Target, a peptidase M41 domain-containing protein: MIDFTEEQIAARELRNTAYHEAGHKMLYERFGGAGDAVVWKNESGNSDESAWLGQFRPRTCPDVMRTIALNHGFAVPELPANWRMLVGMAGLLAEEILSGETNDTGAMADSLFLKISFGEASASDLALMGVTDIESCGLSYHVVDEVVRMLREG

Starting design, an 80-residue minibinder: SPKFDPETVSAQFIRDLLAHFGIDVTNPEVMRAALEAGRAHLADNATVRDDGTFVISYEALSRLFDVIADAVERDRRRLA

In silico complex, binder last:
């Protein structure tokens, strides 16, 4: 058995948190938005929590950016109806890519669905994904494959 | 055939983007720098239809705000 030091665990948690927020940022930008992936040290003192916390903080909104551009005579593609859901799942899927445990998007989707089922997705991510019941919320292997493709291209 | 028409990118468009997200530019030199940066960005990153309309991809639109905001900040520092 390999034991990790507190420093090694904290470093892994930092990378994981940063990738999570970068995943949100990357997809948000792909839909015409801008924002910041922010990471800070968790000062709760609770050893059961990650040493690092993160947030994606939008500076703009894809809908507003598109509306302003349209109002000034530019043609802008329609946003996909599910674009918020794609952004919402991108954090956890970026973590799956970082882990390197599989290249199979089906396995990544299974991992995502399990994390949602066990309450490991943040409330804000769940709200973006529209999850109230995983079977009825439009999460699918095809949608996960699309997000993974977008994350790997960026 | 024309690939770029700077008059398609109005000062009001650039001002609307900046103001909506909290940057109010009153200095005409700073506004000119922002407009030049926005026009250059779109010339490199947008496509033009036969009728002269710019088509902006999501990726180009995402970078546009940062490009014009950065130009504002650089020009304010230069003038300070």
């Amino acid at each position: 058995m390999i034991d990790f030091t507190e420093e090694q665990i904290a470093a892994r948690e930092l990378r994981n948190t940063a990738y999570h927020e970068a995943g949100h940022k990357m997809l948000y930008e792909r839909f015409g938005g801008a924002g910041d992936a922010v990471v800070w040290k968790n000062e709760s003192g609770n050893s059961d929590e990650s040493a690092w916390l993160g947030q994606f903080r939008p500076r703009t909104c894809p809908d507003v950016m598109r509306t302003i551009a349209l109002n000034h005579g530019f043609a802008v593609p329609e946003l996909p109806a599910n674009w918020r859901m794609l952004v919402g799942m991108a954090g956890l899927l970026a973590e799956e890519i970082l882990s390197g445990e599989t290249n199979d998007t089906g396995a990544m989707a299974d991992s995502l669905f399990l994390k949602i089922s066990f309450g490991e997705a943040s409330a804000s991510d769940l709200a973006l994904m529209g999850v109230t019941d995983i079977e009825s919320c439009g999460l699918s292997y095809h949608v996960v494959d699309e997000v993974v493709r977008m994350l790997r291209e960026g | 055939s024309p690939k770029f028409d700077p008059e398609t990118v109005s000062a009001q468009f650039i001002r609307d983007l900046l103001a909506h997200f909290g940057i109010d530019v009153t200095n005409p030199e700073v506004m000119r720098a922002a407009l030049e940066a926005g026009r250059a960005h779109l010339a490199d990153n947008a496509t033009v239809r036969d009728d002269g309309t710019f088509v902006i991809s999501y990726e180009a639109l995402s970078r546009l705000f940062d490009v014009i905001a950065d130009a504002v900040e650089r020009d304010r520092r230069r003038l300070a």

The site on the target includes a helical stretch from Val64 to His72 and the loops on either side, Arg59 to Cys61 and Gly73 to Pro80. Beside these lies Glu29 to Ala34, where another helix ends in a loop. All structures here are computed, and every statement about binding is a prediction drawn from the modeled interface, not a measurement.

As far as binding the target goes, S10L with Y58V is predicted to be strongly detrimental. In the starting binder, Tyr58 on helix 3 lies against the target's Arg30 to Gly32, Val76, Pro77 and Leu79, and hydrogen bonds to the backbone from Pro77 to Leu79. Binder Ser10, in a loop, only grazes target His72. The variant cannot be placed reliably. Losing the tyrosine's reach is the likelier cause, though neither substitution is tested alone.

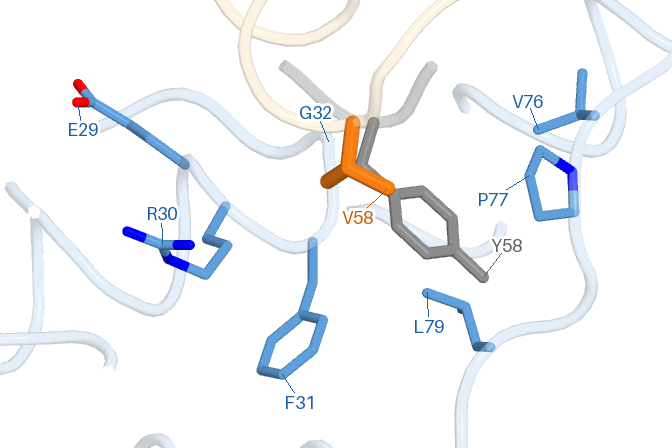
Y58V laid onto the earlier design's pose, with the old side chain gray, the new one orange, and target residues including Arg30, Phe31 and Pro77 blue. The close-ups each come from a single predicted structure, whose polar contacts are dashed; the discussion ignores those that don't recur across predictions.

For V55L with S62L, the predicted outcome is a large loss of affinity against the start. Binder Ser62 on helix 3 sits against target Glu29 and Gly32 and hydrogen bonds to the Gly33 backbone, while Val55 on binder strand 2 hardly meets the target. No dependable complex emerges, plausibly because leucine lacks the hydroxyl and is too bulky to lie so near the backbone.

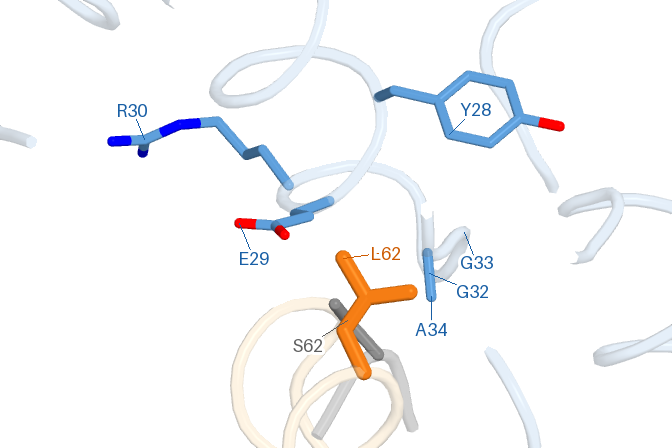
S62L laid onto the earlier design's pose, near target Glu29, Gly32 and Gly33.

The predicted affinity of the L42F, R49M variant, set against the running best, comes out far behind. Leu42 on binder helix 2 touches target Phe74, whereas Arg49 on binder strand 1 only brushes target Ala75. The variant has no convincing binding mode. An added ring may crowd the space around Phe74, but the two effects cannot be separated.

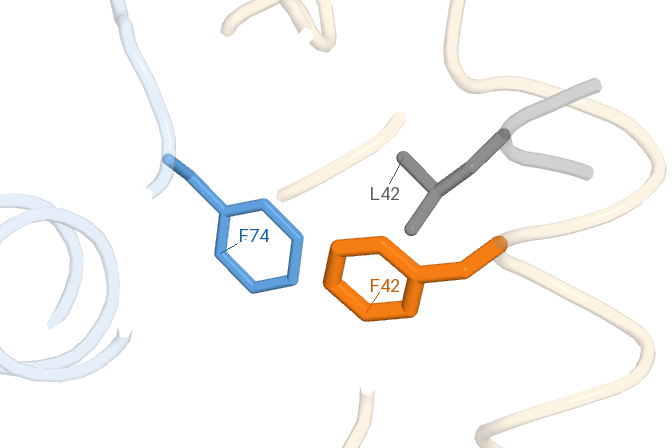
L42F beside target Phe74.

With F13H and T53Y, the modeled affinity of the binder falls sharply. Phe13 on binder helix 1 nests among target Ile68, Ala69, His72 and Phe74, and binder Thr53 on strand 2 is marginal to the site. The model finds no trustworthy placement. A smaller, more polar histidine probably suits this largely hydrophobic patch poorly, though T53Y may contribute. The start remains the running best.

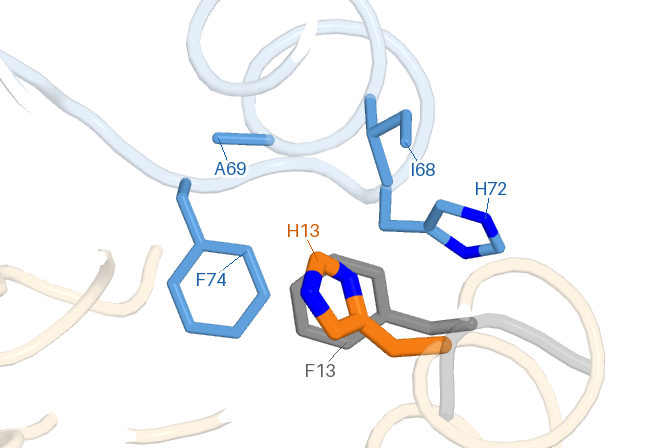
F13H among target Ile68, Ala69, His72 and Phe74.

Variant F21G is predicted to be strongly affinity-enhancing. Phe21 on binder helix 1 contacts target Arg59, Thr60, Val64 and Met65, while glycine only skims the first two. In exchange, neighboring binder His20 gains contact with target Thr60 and Cys61 and a hydrogen bond to the Cys61 backbone. The ring apparently keeps the helix from settling against this loop. F21G is carried forward.

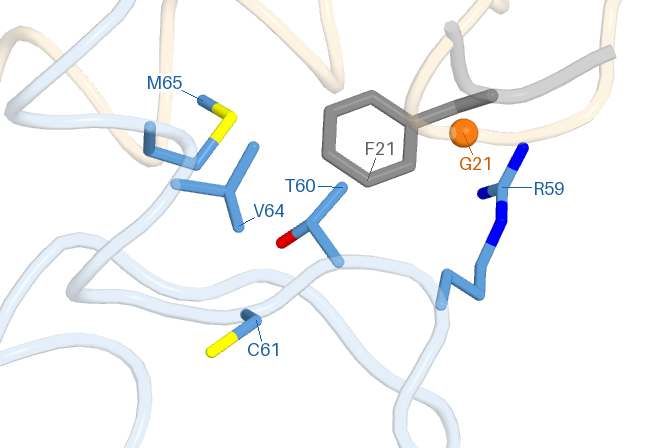
F21G with target Arg59, Thr60, Cys61, Val64 and Met65.

Introducing I23L and E59D leaves the predicted affinity about unchanged. Binder loop residue 23 goes from a faint touch on target Arg59 to no consistent contact. On binder helix 3, Glu59 forms a salt bridge with target Arg30 that the shorter aspartate does not keep, which suggests that the bridge contributes little. Neither substitution is retained.

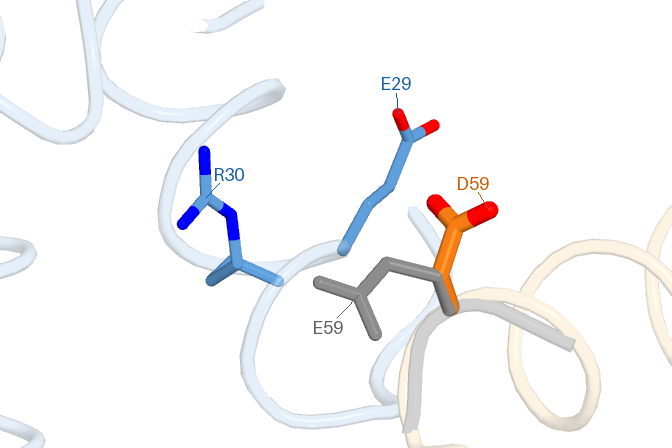
E59D beside target Glu29 and Arg30.

For binding, H20I with A46W is predicted to be detrimental. Binder His20 spans target Thr60, Cys61, Val64, Met65 and Ile68, but isoleucine reaches only Val64 and Ile68, and its side chain cannot hydrogen bond to Cys61. Binder loop residue 46 grazes target Phe74 in either form. Elsewhere, binder Val55 gains contact with target Ala75 and the salt bridge to target Arg30 disappears. The histidine's lost interactions seem the most likely cause.

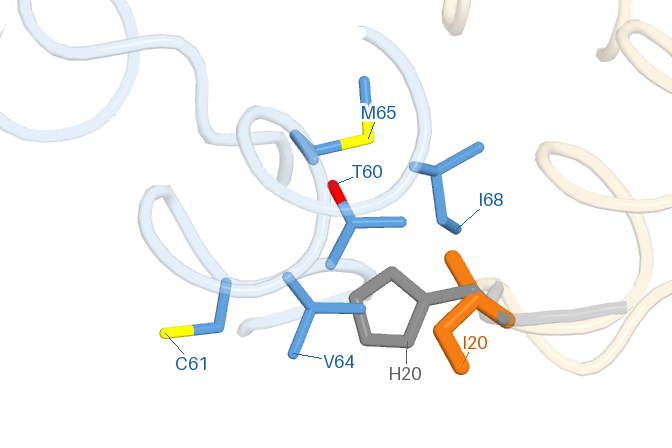
H20I with target Thr60, Cys61, Val64, Met65 and Ile68.

Set against the running best, the L17F, I56V design comes out behind in computed affinity. Both positions keep their partners: binder residue 17 on helix 1 meets target Met65 and Ile68, and residue 56 on strand 2 meets target Phe74 and the Ala75 backbone. Some contacts form elsewhere, but binder His20 loses target Met65, binder Leu42 loses Phe74, and the salt bridge to target Arg30 breaks. The changed side chain volumes may disturb the surrounding fit.

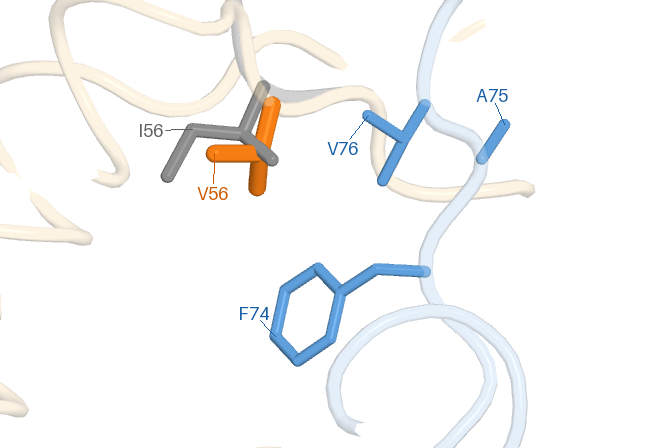
I56V beside target Phe74, Ala75 and Val76.

With F13Y, the predicted affinity stays about where it was. The binder's tyrosine keeps the contacts with target Ile68, Ala69, His72 and Phe74, consistent with a preference for a six-membered aromatic ring here. Along binder strand 2, a backbone hydrogen bond from Phe54 to target Gly73 appears as one from Ile56 to target Ala75 is lost. The running best still carries F21G alone.

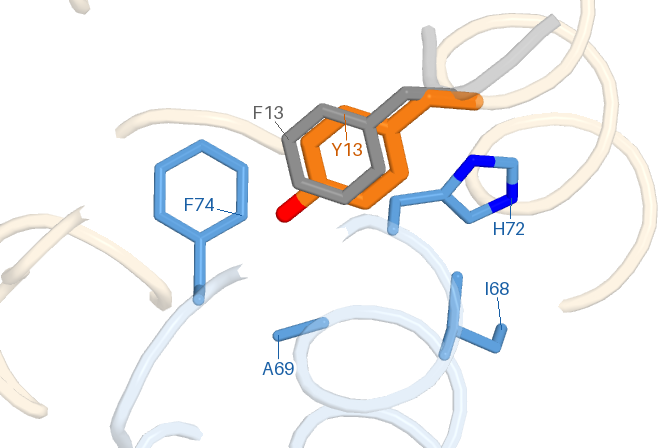
F13Y among target Ile68, Ala69, His72 and Phe74.

The design with F54P and E59L is modeled as affinity-enhancing. On binder strand 2, proline preserves the contacts with target Gly73 and Phe74 and the backbone hydrogen bond with Ala75. Binder Leu59 gives up the salt bridge to target Arg30 and rests on Glu29, which gains a salt bridge with binder Arg63. Binder Tyr58 trades contact with target Gly32 for Arg30. The benefit may come from this rearrangement along helix 3, though the pair changes together. Both substitutions are carried forward.

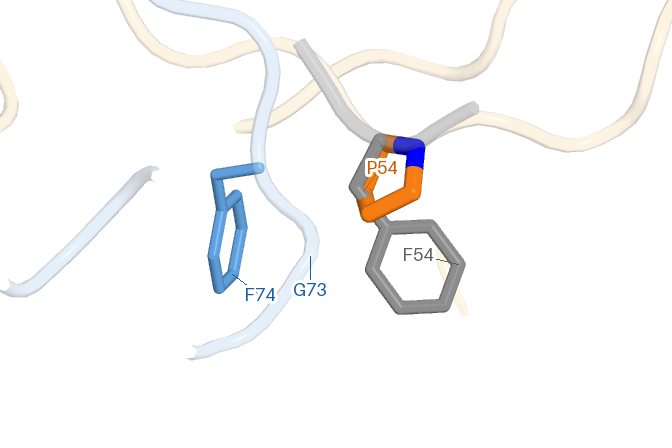
F54P beside target Gly73 and Phe74.

Introducing D16P and V55A makes little difference to the expected affinity. On binder helix 1, Asp16 hydrogen bonds to target His72, whereas proline leans on Ile68. Binder residue 55 remains peripheral. Binder Arg49 picks up target Ala75, while binder Gln12 and His20 lose target His72 and Ile68, respectively. Gains and losses may cancel, and the pair is not kept.

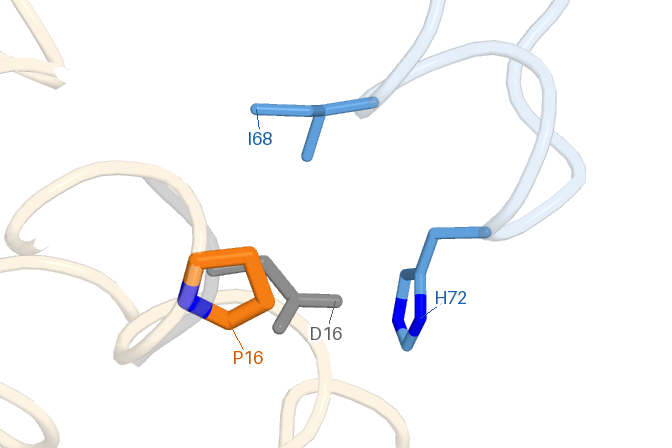
D16P with target Ile68 and His72.

Where binding is concerned, H20F is predicted to be detrimental. Phenylalanine still covers target Thr60, Cys61, Val64 and Ile68, but loses Met65 and the hydrogen bond to the Cys61 backbone. Binder Leu42 also parts from target Phe74. Together with the isoleucine design, this suggests that hydrophobic contact cannot replace the histidine's polar interaction.

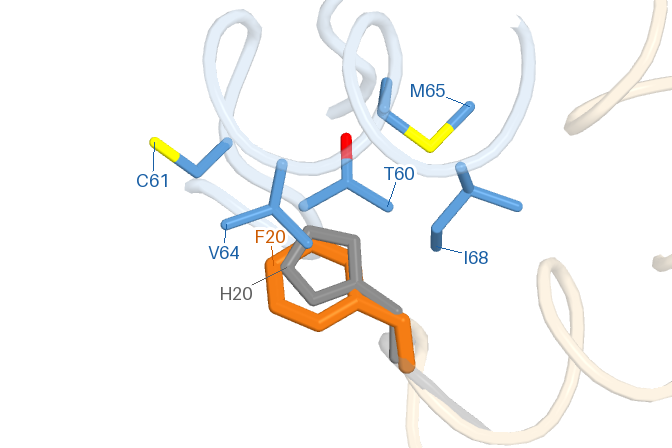
H20F with target Thr60, Cys61, Val64, Met65 and Ile68.

For G21V, the predicted outcome is a loss of affinity. The binder's new valine touches target Thr60, and binder Tyr58 and Phe65 gain target Gly32 and Met65, respectively, so the contacts alone do not explain the decline. Since both valine and phenylalanine trail glycine, helix 1 probably seats best without bulk at this position.

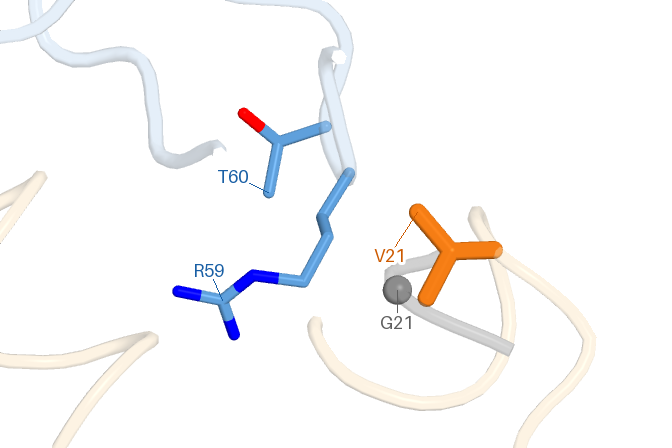
G21V beside target Arg59 and Thr60.

The modeled affinity of the I56L, Y58R variant comes out ahead of the running best. Binder Leu56 keeps the backbone hydrogen bond with target Ala75 but no longer lies against Phe74. Binder Arg58 covers less of the target than tyrosine, touching Phe31 and hydrogen bonding to the backbones of Arg30 and Glu78, and binder Leu61 gains target Val76. Arginine's length and hydrogen bond donors may suit bridging these two segments, but neither substitution can be credited alone. Both are carried forward.

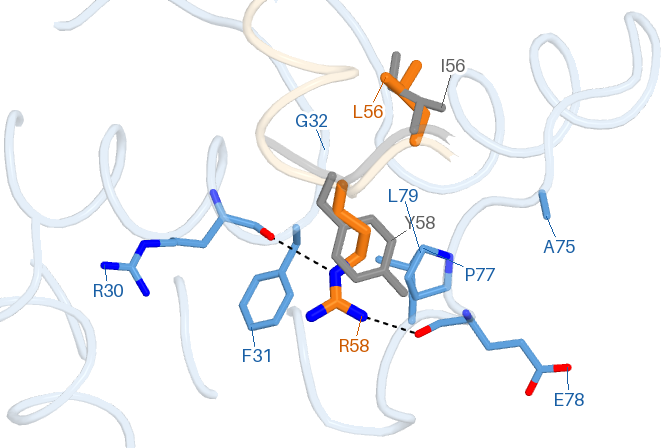
Y58R and I56L with target residues including Arg30, Phe31, Ala75 and Glu78.

With P54F, the computed affinity holds about level. Restoring the binder's phenylalanine leaves the same contacts with target Gly73 and Phe74 and the same backbone hydrogen bond with Ala75. The position appears to work mainly through its backbone, which points to E59L as the likelier source of the earlier paired gain. Pro54 stays.

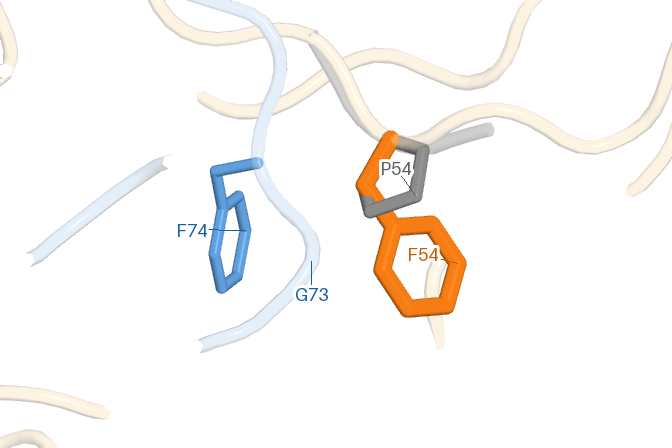
P54F beside target Gly73 and Phe74.

The I23Y, F65Y design is predicted to be affinity-preserving. Binder Tyr23 finds no lasting partner. On binder helix 3, Tyr65 keeps the phenylalanine's contacts with target Ala34, Arg59 and Thr60 and adds Met65, while binder Asp66 forms a salt bridge with target Arg59. The hydroxyl seems to be tolerated without clear benefit, and the running best is unchanged.

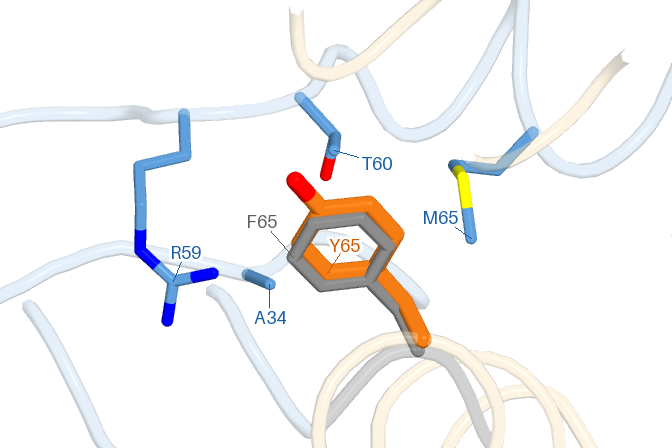
F65Y with target Ala34, Arg59, Thr60 and Met65.

Introducing P54V and R58K leaves the predicted affinity much the same. Binder Val54 loses target Gly73 but keeps Phe74 and the backbone bond with Ala75. Binder Lys58 retains target Phe31 and the hydrogen bond to the Glu78 backbone, loses the bond to Arg30, and adds contact with Leu79. Either long, positively charged side chain appears able to serve here. Neither substitution is adopted.

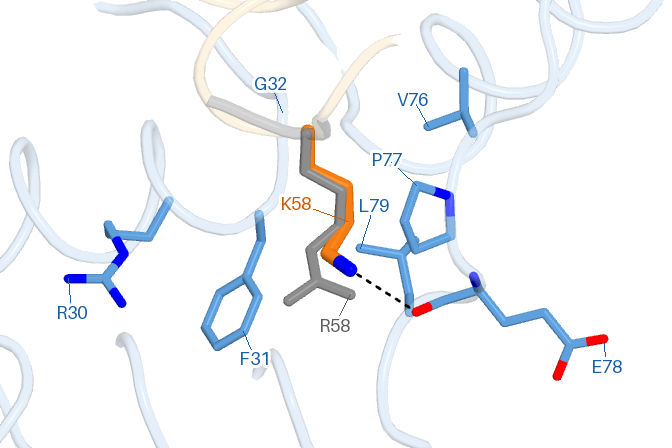
R58K with target residues including Arg30, Phe31, Glu78 and Leu79.

The best design overall carries F21G, F54P, I56L, Y58R and E59L. It has a confidently modeled interface and is predicted to bind far better than the start.

Final sequence: SPKFDPETVSAQFIRDLLAHGGIDVTNPEVMRAALEAGRAHLADNATVRDDGTPVLSRLALSRLFDVIADAVERDRRRLA

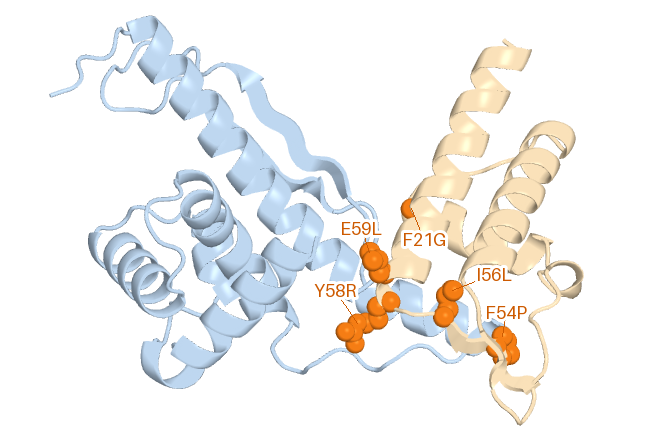
The whole final complex, with the target pale blue, the binder pale orange, and side chains that differ from the start as orange spheres.

On binder helix 1, the predictions favor phenylalanine or tyrosine at 13 against target Ile68, Ala69, His72 and Phe74, histidine at 20 to hydrogen bond with the target's Cys61 backbone, and glycine at 21, which seems to allow a close approach. Binder strand 2 pairs with the backbone of target Ala75 through positions 54 and 56, and 54 accepts proline, phenylalanine or valine.

On binder helix 3, they favor a long hydrogen bond donor at 58 that reaches the backbone around target Glu78, with arginine or lysine doing best alongside binder Leu56. They also support leucine at 59, a small polar serine at 62, and phenylalanine or tyrosine at 65. A salt bridge to target Arg30 appears dispensable.

The predictions most clearly disfavor bulk at binder position 21 and purely hydrophobic side chains at 20. On the weaker evidence of paired substitutions, they also argue against histidine at 13, phenylalanine in place of the leucines at 17 and 42, valine at 56 or 58, and leucine at 62.